The target is a cnidarian protein containing a dynein-related AAA ATPase domain, and the sequence used may be just that domain. Its site is a largely hydrophobic patch of helices and strands bordered by polar and charged residues. The binder was a 113-residue nanobody, numbered sequentially along its chain. Nothing was measured at the bench: every structure and outcome here was computed.

Target sequence: MGETGCGKTRLIRYMCGLQAGPGGPRNMLLVKVHGGTTYEDIELKVNQAEEMARKNQDKSIDTVLFFDEANTTEALSMIKEVMMDRRIHGRPIGQGLERLQFIAACNPYRR

Starting nanobody: DVQLQASGGGSVQAGGSLRLSCVASQNLFRFPMMGWYRQVPGSQRERVALIFSRYTIYAGSVEGRFTISRDNAKNSIYLQMNNLKPEDSAVYYCRAEGLGDYWGQGTQVTVSS

Here is the predicted structure of the unmutated complex.
Amino acid sequence: MGETGCGKTRLIRYMCGLQAGPGGPRNMLLVKVHGGTTYEDIELKVNQAEEMARKNQDKSIDTVLFFDEANTTEALSMIKEVMMDRRIHGRPIGQGLERLQFIAACNPYRR
Amino acid sequence: DVQLQASGGGSVQAGGSLRLSCVASQNLFRFPMMGWYRQVPGSQRERVALIFSRYTIYAGSVEGRFTISRDNAKNSIYLQMNNLKPEDSAVYYCRAEGLGDYWGQGTQVTVSS
Repeated sequence: MGETGCGKTRLIRYMCGLQAGPGGPRNMLLVKVHGGTTYEDIELKVNQAEEMARKNQDKSIDTVLFFDEANTTEALSMIKEVMMDRRIHGRPIGQGLERLQFIAACNPYRR
Repeated sequence: DVQLQASGGGSVQAGGSLRLSCVASQNLFRFPMMGWYRQVPGSQRERVALIFSRYTIYAGSVEGRFTISRDNAKNSIYLQMNNLKPEDSAVYYCRAEGLGDYWGQGTQVTVSS
């Protein structure tokens, strides 16, 4: 960890809050990823983020899906498909959602 | 294999300006958050500036003097540093954050009084 104790999750949440403003819409969705996380779990969260982004995009607000603790090879493979290919199980995601952003973080206790 | 190449450091007198550049070997679209950090020997690396989407965050000590910017077409981020002070002397590192997190090799900035 090369930061002075501030977590990436905290910074992203702060920046999302600045964009939405007080009383503004939710624009961040966090996914805690662990060894039992399945494609179905990820797909549910992606669907939720897409719906959130549709509402927020009309207001010119970015929406962030944040994958936390992406530690297993299988979970990383699923998240890589989502983030780099904009697909899940080969299905395109985020079409027309230019303000939907994906980001992932290391677990500070990862081995 | 993502590589970040930082450049633009050098020696300058107090009050001067420098512009740091960081060029990525791959499309910056993969890295929604990017930033500049700095480190003085014997200290922890500290965050100087971050850019995420259209938003920027600065350390209080540099706010108003430093500006981070991003040019996805050139796969680059920049740090414009104005009104430099001796306490800004450090090795400056760029960082890209997305699926993975990557650091550049750093560029030395030395500000003399």

At the outset, the binder's CDR2 lay against the target's Leu11, Ile12, Met15 and Gln19 and reached Asp62. CDR1 touched Ile12, Met84 and Ile103, while CDR3 met Lys8, Met83 and Ala104. Each trial edited the best design so far, called the parent.

The first trial, p.Ser53Ala in CDR2, left predicted affinity about the same. Ser53 had hydrogen-bonded to the target's Asp62, which alanine only grazed. The pose shifted and the binder's Tyr55 picked up the target's Met15, perhaps offsetting the lost bond. The parent stayed.

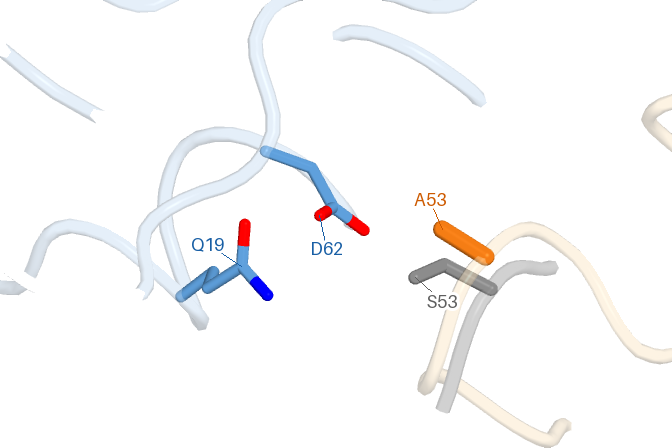
The p.Ser53Ala edit near Gln19 and Asp62, with the old side chain gray, the new one orange and target residues blue. Throughout, dashed lines are the polar contacts of just the one model drawn; the description keeps to bonds found in a majority of the models.

In CDR1, p.Pro32Trp was computed to be unfavorable. Pro32 had rested on the target's strand residue Ile103, but the variant could not be placed reliably. The large indole may have been hard to accommodate, though there were no dependable contacts to judge by.

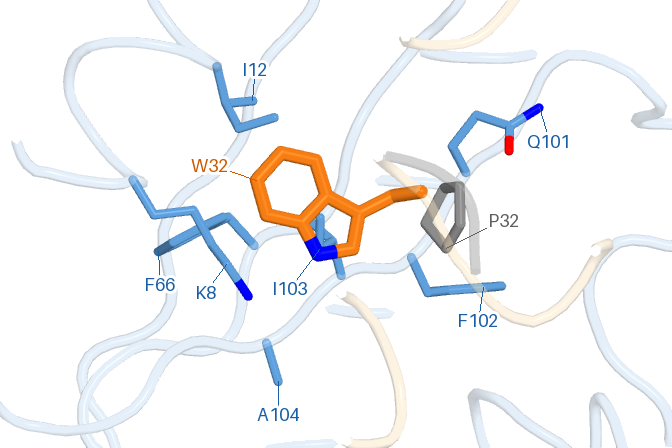
The p.Pro32Trp variant laid onto the earlier pose, near the target's Gln101, Phe102, Ile103 and Ala104.

Nearby, p.Arg30Ser made no appreciable difference to predicted binding and was not kept. Arg30 had packed against the target's Met84, which the short serine hardly reached, so that contact seemed to contribute little.

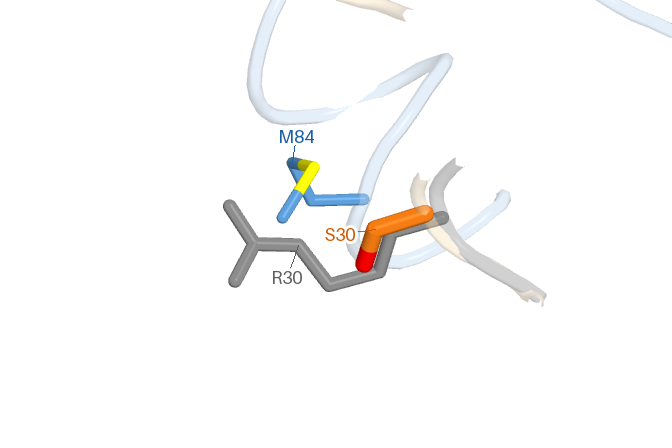
The p.Arg30Ser edit beside the target's Met84.

With p.Leu50Ile in CDR2, the nanobody was a better predicted binder. Leucine had contacted the target's Leu11, and isoleucine reached both Leu11 and Met15. The binder's Met33 and Ile57 also settled onto Leu11, while Arg30 left Met84. Moving the side chain's branch point apparently improved the fit against this hydrophobic helix face, and the variant became the parent.

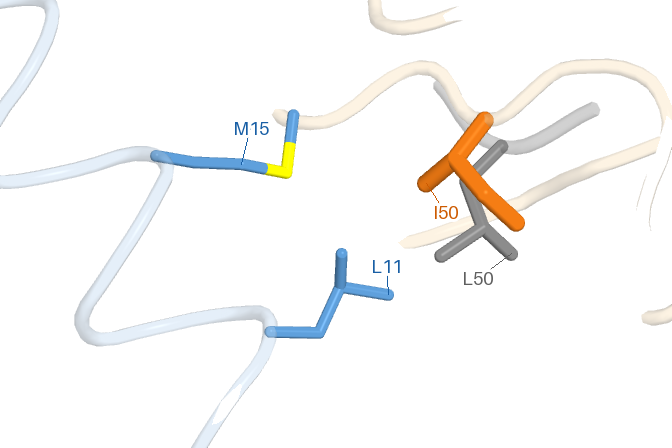
The p.Leu50Ile edit with the target's Leu11 and Met15.

Back in CDR1, p.Pro32Thr was predicted to weaken binding. Proline's packing on the target's Ile103 gave way to glancing contacts with Phe102 and Ile103, and the salt bridge from the binder's Asp101 to the target's Lys8 disappeared. A small polar residue may have supported the neighboring loops less well.

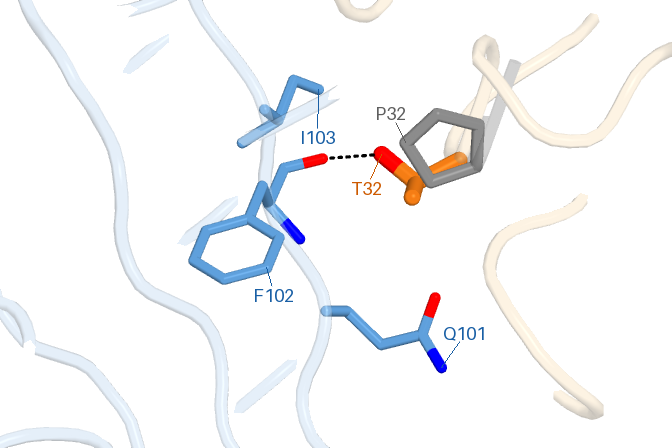
The p.Pro32Thr edit beside the target's Gln101, Phe102 and Ile103.

Combining p.Met33Tyr in CDR1 with p.Arg54Asp and p.Thr56Leu in CDR2 gave a far poorer predicted binder. In the parent, Met33 lay on the target's Leu11 and Ile12, Arg54 formed a salt bridge with Asp62 and leaned on Arg99, and Thr56 brushed Met15. No reliable pose emerged for the variant. Crowding by tyrosine or repulsion between aspartate and Asp62 was plausible, but neither was isolated.

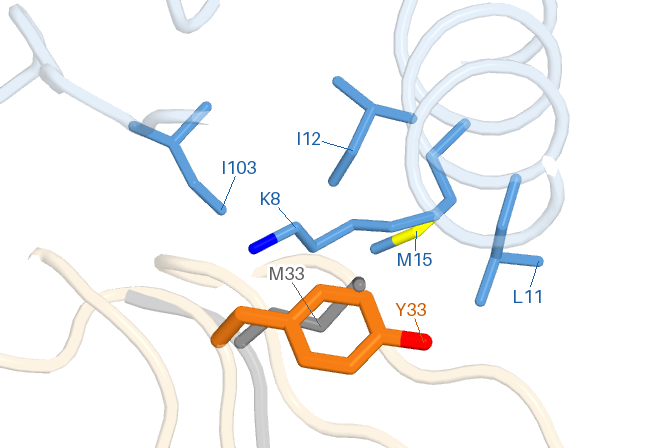
The p.Met33Tyr edit among the target's Lys8, Leu11, Ile12, Met15 and Ile103.

The CDR2 edit p.Tyr55Ile was predicted to strengthen binding. Tyrosine had packed on and hydrogen-bonded to the target's Gln19, whereas isoleucine lay against both Gln19 and Met15. The binder's Arg30 regained Met84, and Ile50 and Ile57 let go of Leu11. A compact aliphatic group on the helix seemed worth more than an exposed hydrogen bond, and this design became the parent.

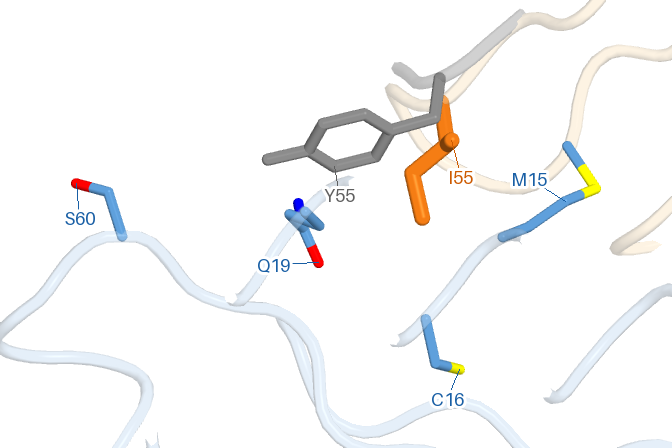
The p.Tyr55Ile edit near the target's Met15, Cys16, Gln19 and Ser60.

Predicted affinity was much lower after p.Phe52His, also in CDR2. Phe52 had bridged helix and sheet, contacting the target's Ile12, Met15, Val64 and Ile103. Histidine kept only Met15 and added a hydrogen bond to Gln101, while the binder's Asp101 lost its salt bridge. The smaller, polar ring was probably a poor filler for so hydrophobic a pocket.

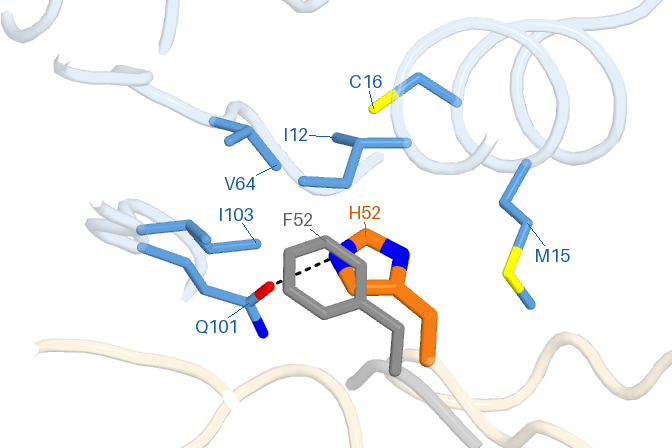
The p.Phe52His edit amid the target's Ile12, Met15, Val64, Gln101 and Ile103.

The p.Ile50Lys trial was computed to be roughly neutral. Lysine gave up the target's Met15 but laid its aliphatic stem on Leu11 and formed a salt bridge with Glu3, and the binder's Ile57 returned to Leu11. These gains and losses seemed to cancel, and Ile50 stayed.

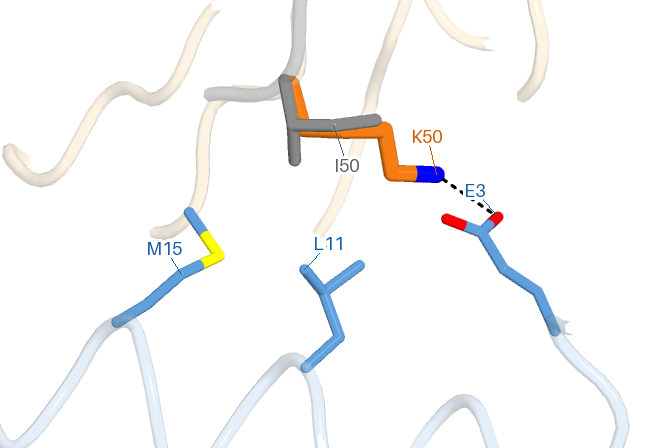
The p.Ile50Lys edit with the target's Glu3, Leu11 and Met15.

For p.Arg30Ile, predicted binding was essentially unchanged. Isoleucine packed on the target's Met84 as arginine had, again suggesting an undemanding position. The parent kept its arginine.

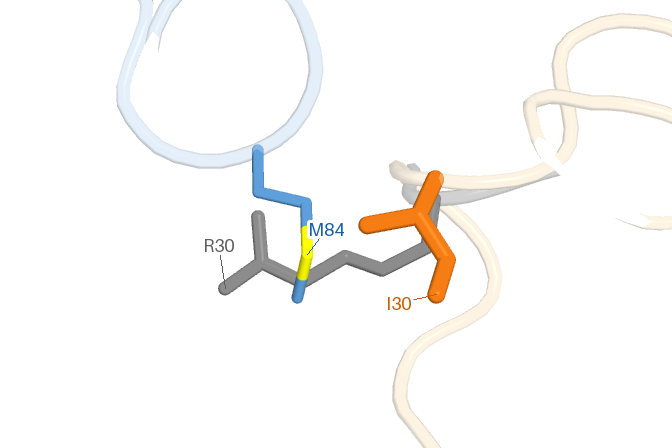
The p.Arg30Ile edit next to the target's Met84.

Together, p.Ser53Asn and p.Arg54Met in CDR2 and p.Glu97Asn in CDR3 were computed to be highly unfavorable. Asn53 preserved the hydrogen bond to the target's Asp62 but lost serine's contact with Gln101, and Met54 made only fleeting contacts in place of arginine's salt bridge. Both the binder's position 97 and its Asp101 lost their salt bridges to Lys8. New ones from the binder's Arg47 and Arg95 to the target's Glu3 evidently did not compensate, though no single edit could be blamed.

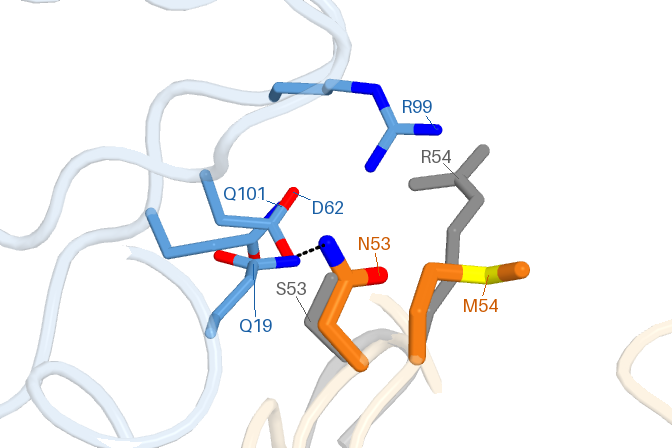
The p.Ser53Asn and p.Arg54Met edits near the target's Gln19, Asp62, Arg99 and Gln101.

In CDR3, p.Gly98Asp lowered predicted affinity. Glycine had sat lightly against the target's Lys8, Met83, Ile103 and Ala104. Aspartate made a backbone hydrogen bond to Lys8, and the binder's Ile50 and Ile57 regained Leu11, but its Asp101 salt bridge broke. A charged side chain probably fitted badly in this close, largely nonpolar spot.

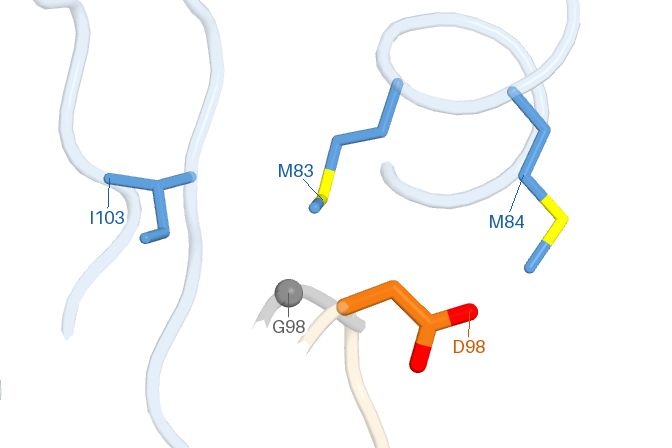
The p.Gly98Asp edit near the target's Met83, Met84 and Ile103.

A variant carrying p.Leu28Ile and p.Arg30Asp in CDR1, plus the reversion p.Ile55Tyr, was predicted to bind far more weakly. Position 28 made no lasting contact either way, and Asp30 still met the target's Met84. Tyr55 recovered its hydrogen bond to Gln19 and spread over Met15, Cys16 and Asp62, but the binder's Asp101 parted from Lys8. The result agreed with the earlier preference for isoleucine at 55, although the CDR1 edits may have contributed.

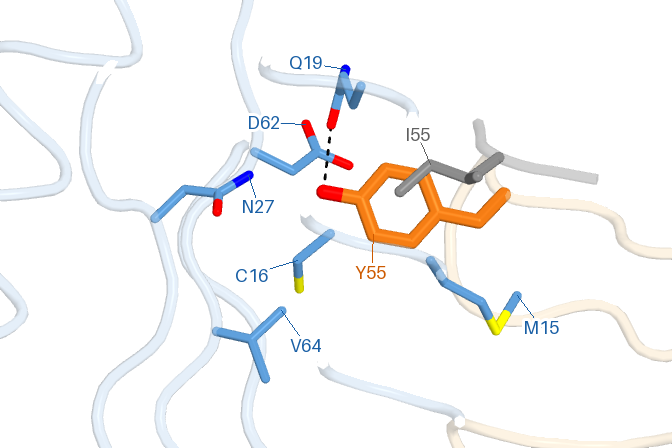
The p.Ile55Tyr edit with the target's Met15, Cys16, Gln19 and Asp62.

On its own, p.Arg54Tyr raised predicted affinity. Arginine had paired with the target's Asp62, but at the price of lying close to the like charge of Arg99. Tyrosine lost the salt bridge and kept the packing on Arg99. An uncharged ring probably relieved the repulsion while offering a flat face to the target's arginine, and it was carried into the new parent.

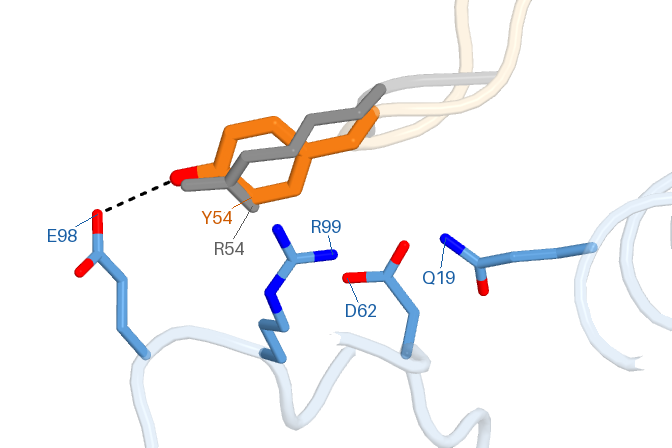
The p.Arg54Tyr edit near the target's Gln19, Asp62, Glu98 and Arg99.

The truncation p.Met33Ala was predicted to weaken binding sharply. Methionine had stretched across the target's Lys8, Leu11 and Ile12, whereas alanine scarcely reached Ile12 and Ile103. The binder's Ile50 and Ile57 gained contacts with Leu11 and Tyr14, respectively, but these presumably could not make up for a cavity in the middle of the interface.

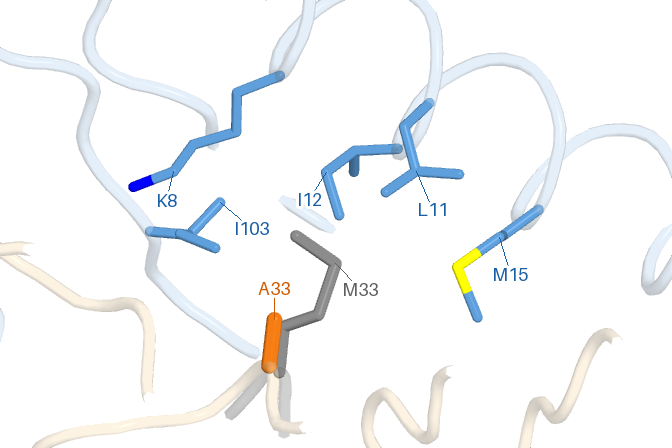
The p.Met33Ala edit among the target's Lys8, Leu11, Ile12, Met15 and Ile103.

The set of p.Phe29Ser, p.Arg30Ser and p.Ile50Leu made a poorer predicted binder. Both CDR1 serines drew back from the target's Met84, which Phe29 had only skimmed. Leu50 touched Leu11 as well as Met15, and the binder's Phe52 gained Ile103, but its Asp101 salt bridge was lost. Earlier single edits made the return to leucine a likelier cause than Ser30, without settling the matter.

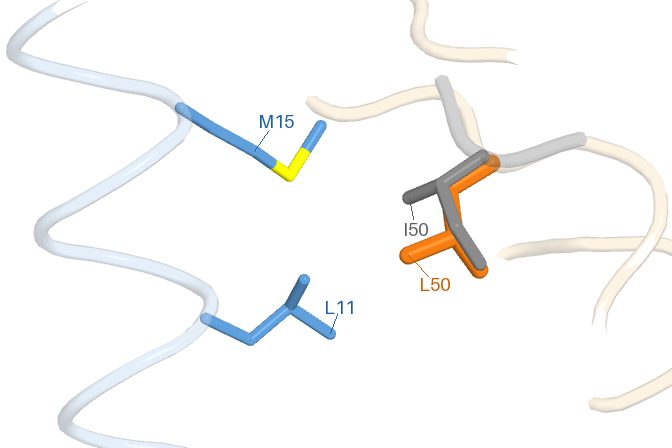
The p.Ile50Leu edit beside the target's Leu11 and Met15.

Predicted affinity hardly moved with p.Phe29Asn, which was not retained. The faint contact with the target's Met84 vanished, and the binder's Ile57 gained Tyr14. Its Met33 also left Lys8 and its Glu97 lost the salt bridge there, suggesting that this ion pair was dispensable.

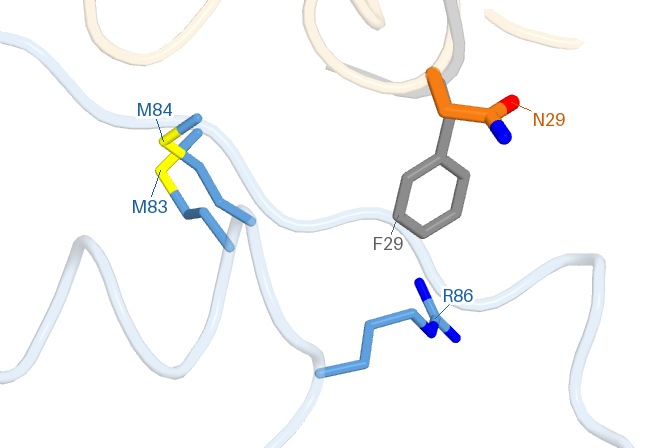
The p.Phe29Asn edit near the target's Met83, Met84 and Arg86.

Next, p.Pro32Tyr was computed to be neither favorable nor unfavorable, so the parent stood. Tyrosine only skimmed the target's Ile103, where proline had packed, but the binder's Phe31 moved onto Met83 and Met84, and Phe52 traded Met15 for Ile103. Its Leu99 left Met83, and Glu97 lost its salt bridge. This rearrangement may explain why tyrosine was tolerated, though the contacts did not show why tryptophan had differed.

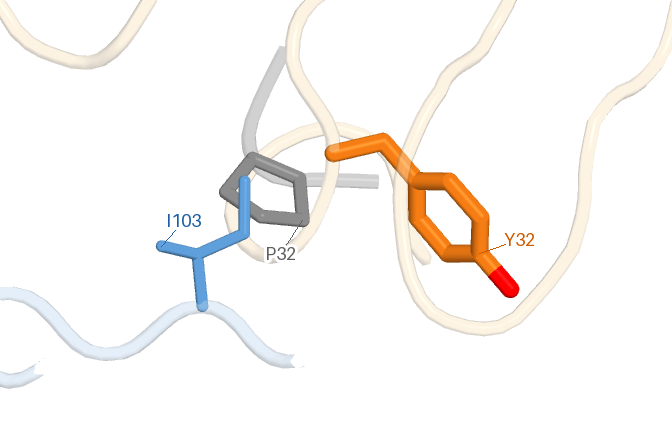
The p.Pro32Tyr edit by the target's Ile103, with the old binder laid onto the new pose.

When p.Pro32Tyr was joined by p.Ser53Ala and the CDR3 edit p.Gly100Arg, the nanobody was predicted to bind more tightly. Tyr32 again only skimmed the target's Ile103, with the same shifts of the binder's Phe31 and Phe52, and Glu97 left Lys8 altogether. Ala53 packed on the target's Asp62 and Gln101 without serine's hydrogen bond, and Arg100, like glycine, made no persistent contact. The first two edits had been neutral singly, Ala53 in an earlier parent, and the third was never tried alone, so the gain could be credited only to the combination. All three were kept.

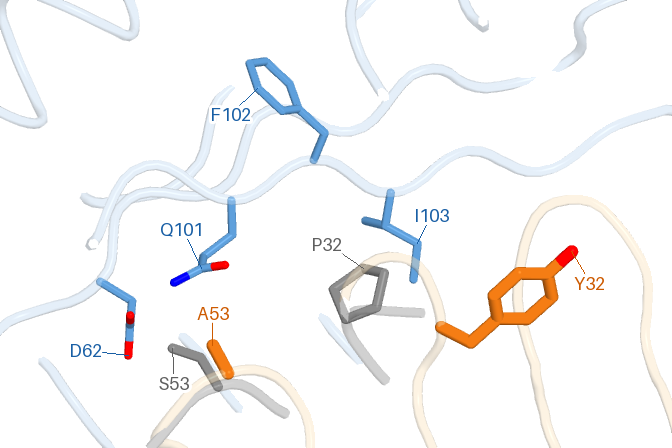
The p.Ser53Ala and p.Pro32Tyr edits with the target's Asp62, Gln101, Phe102 and Ile103.

That design was the best of the run, a far better predicted binder than the start, with a confidently modelled interface. It carried p.Pro32Tyr, p.Leu50Ile, p.Ser53Ala, p.Arg54Tyr, p.Tyr55Ile and p.Gly100Arg.

Final nanobody: DVQLQASGGGSVQAGGSLRLSCVASQNLFRFYMMGWYRQVPGSQRERVAIIFAYITIYAGSVEGRFTISRDNAKNSIYLQMNNLKPEDSAVYYCRAEGLRDYWGQGTQVTVSS

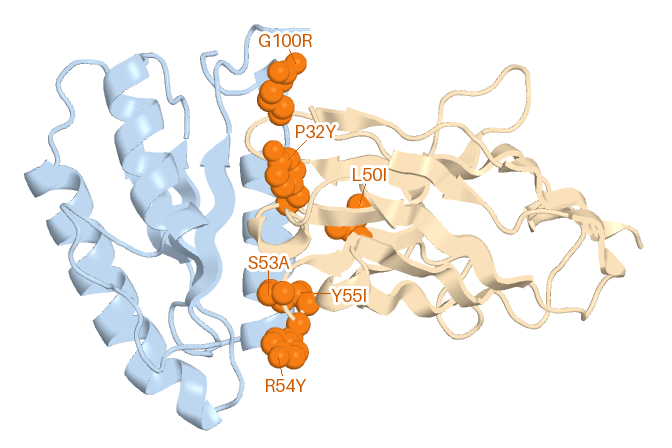
The whole final complex, with the target pale blue, the binder pale orange and side chains that differ from the start as orange spheres.

Overall, the predictions favored a hydrophobic core over the target's Leu11, Ile12, Met15, Val64 and Ile103. The binder needed a long nonpolar side chain such as methionine at 33 and a nonpolar ring such as phenylalanine at 52. Isoleucine suited 50 and 55 against Met15, although lysine was tolerated at 50, and an uncharged aromatic suited 54 beside the target's Arg99.

Around that core, the final model placed the binder's Phe31 on Met83 and Met84, Ile57 on Tyr14 and Met15, and Leu99 on Leu76, Ala104 and Ala105. The predictions favored glycine at 98 and keeping the binder's Asp101 paired with the target's Lys8, a link missing from many poorer variants, whereas the Glu97 salt bridge appeared expendable. Positions 29 and 30 accepted the single edits tried. The models argued against shrinking 33, putting a polar ring at 52, placing aspartate at 98 or using tryptophan or threonine at 32, and more generally against trading hydrophobic packing for an extra hydrogen bond.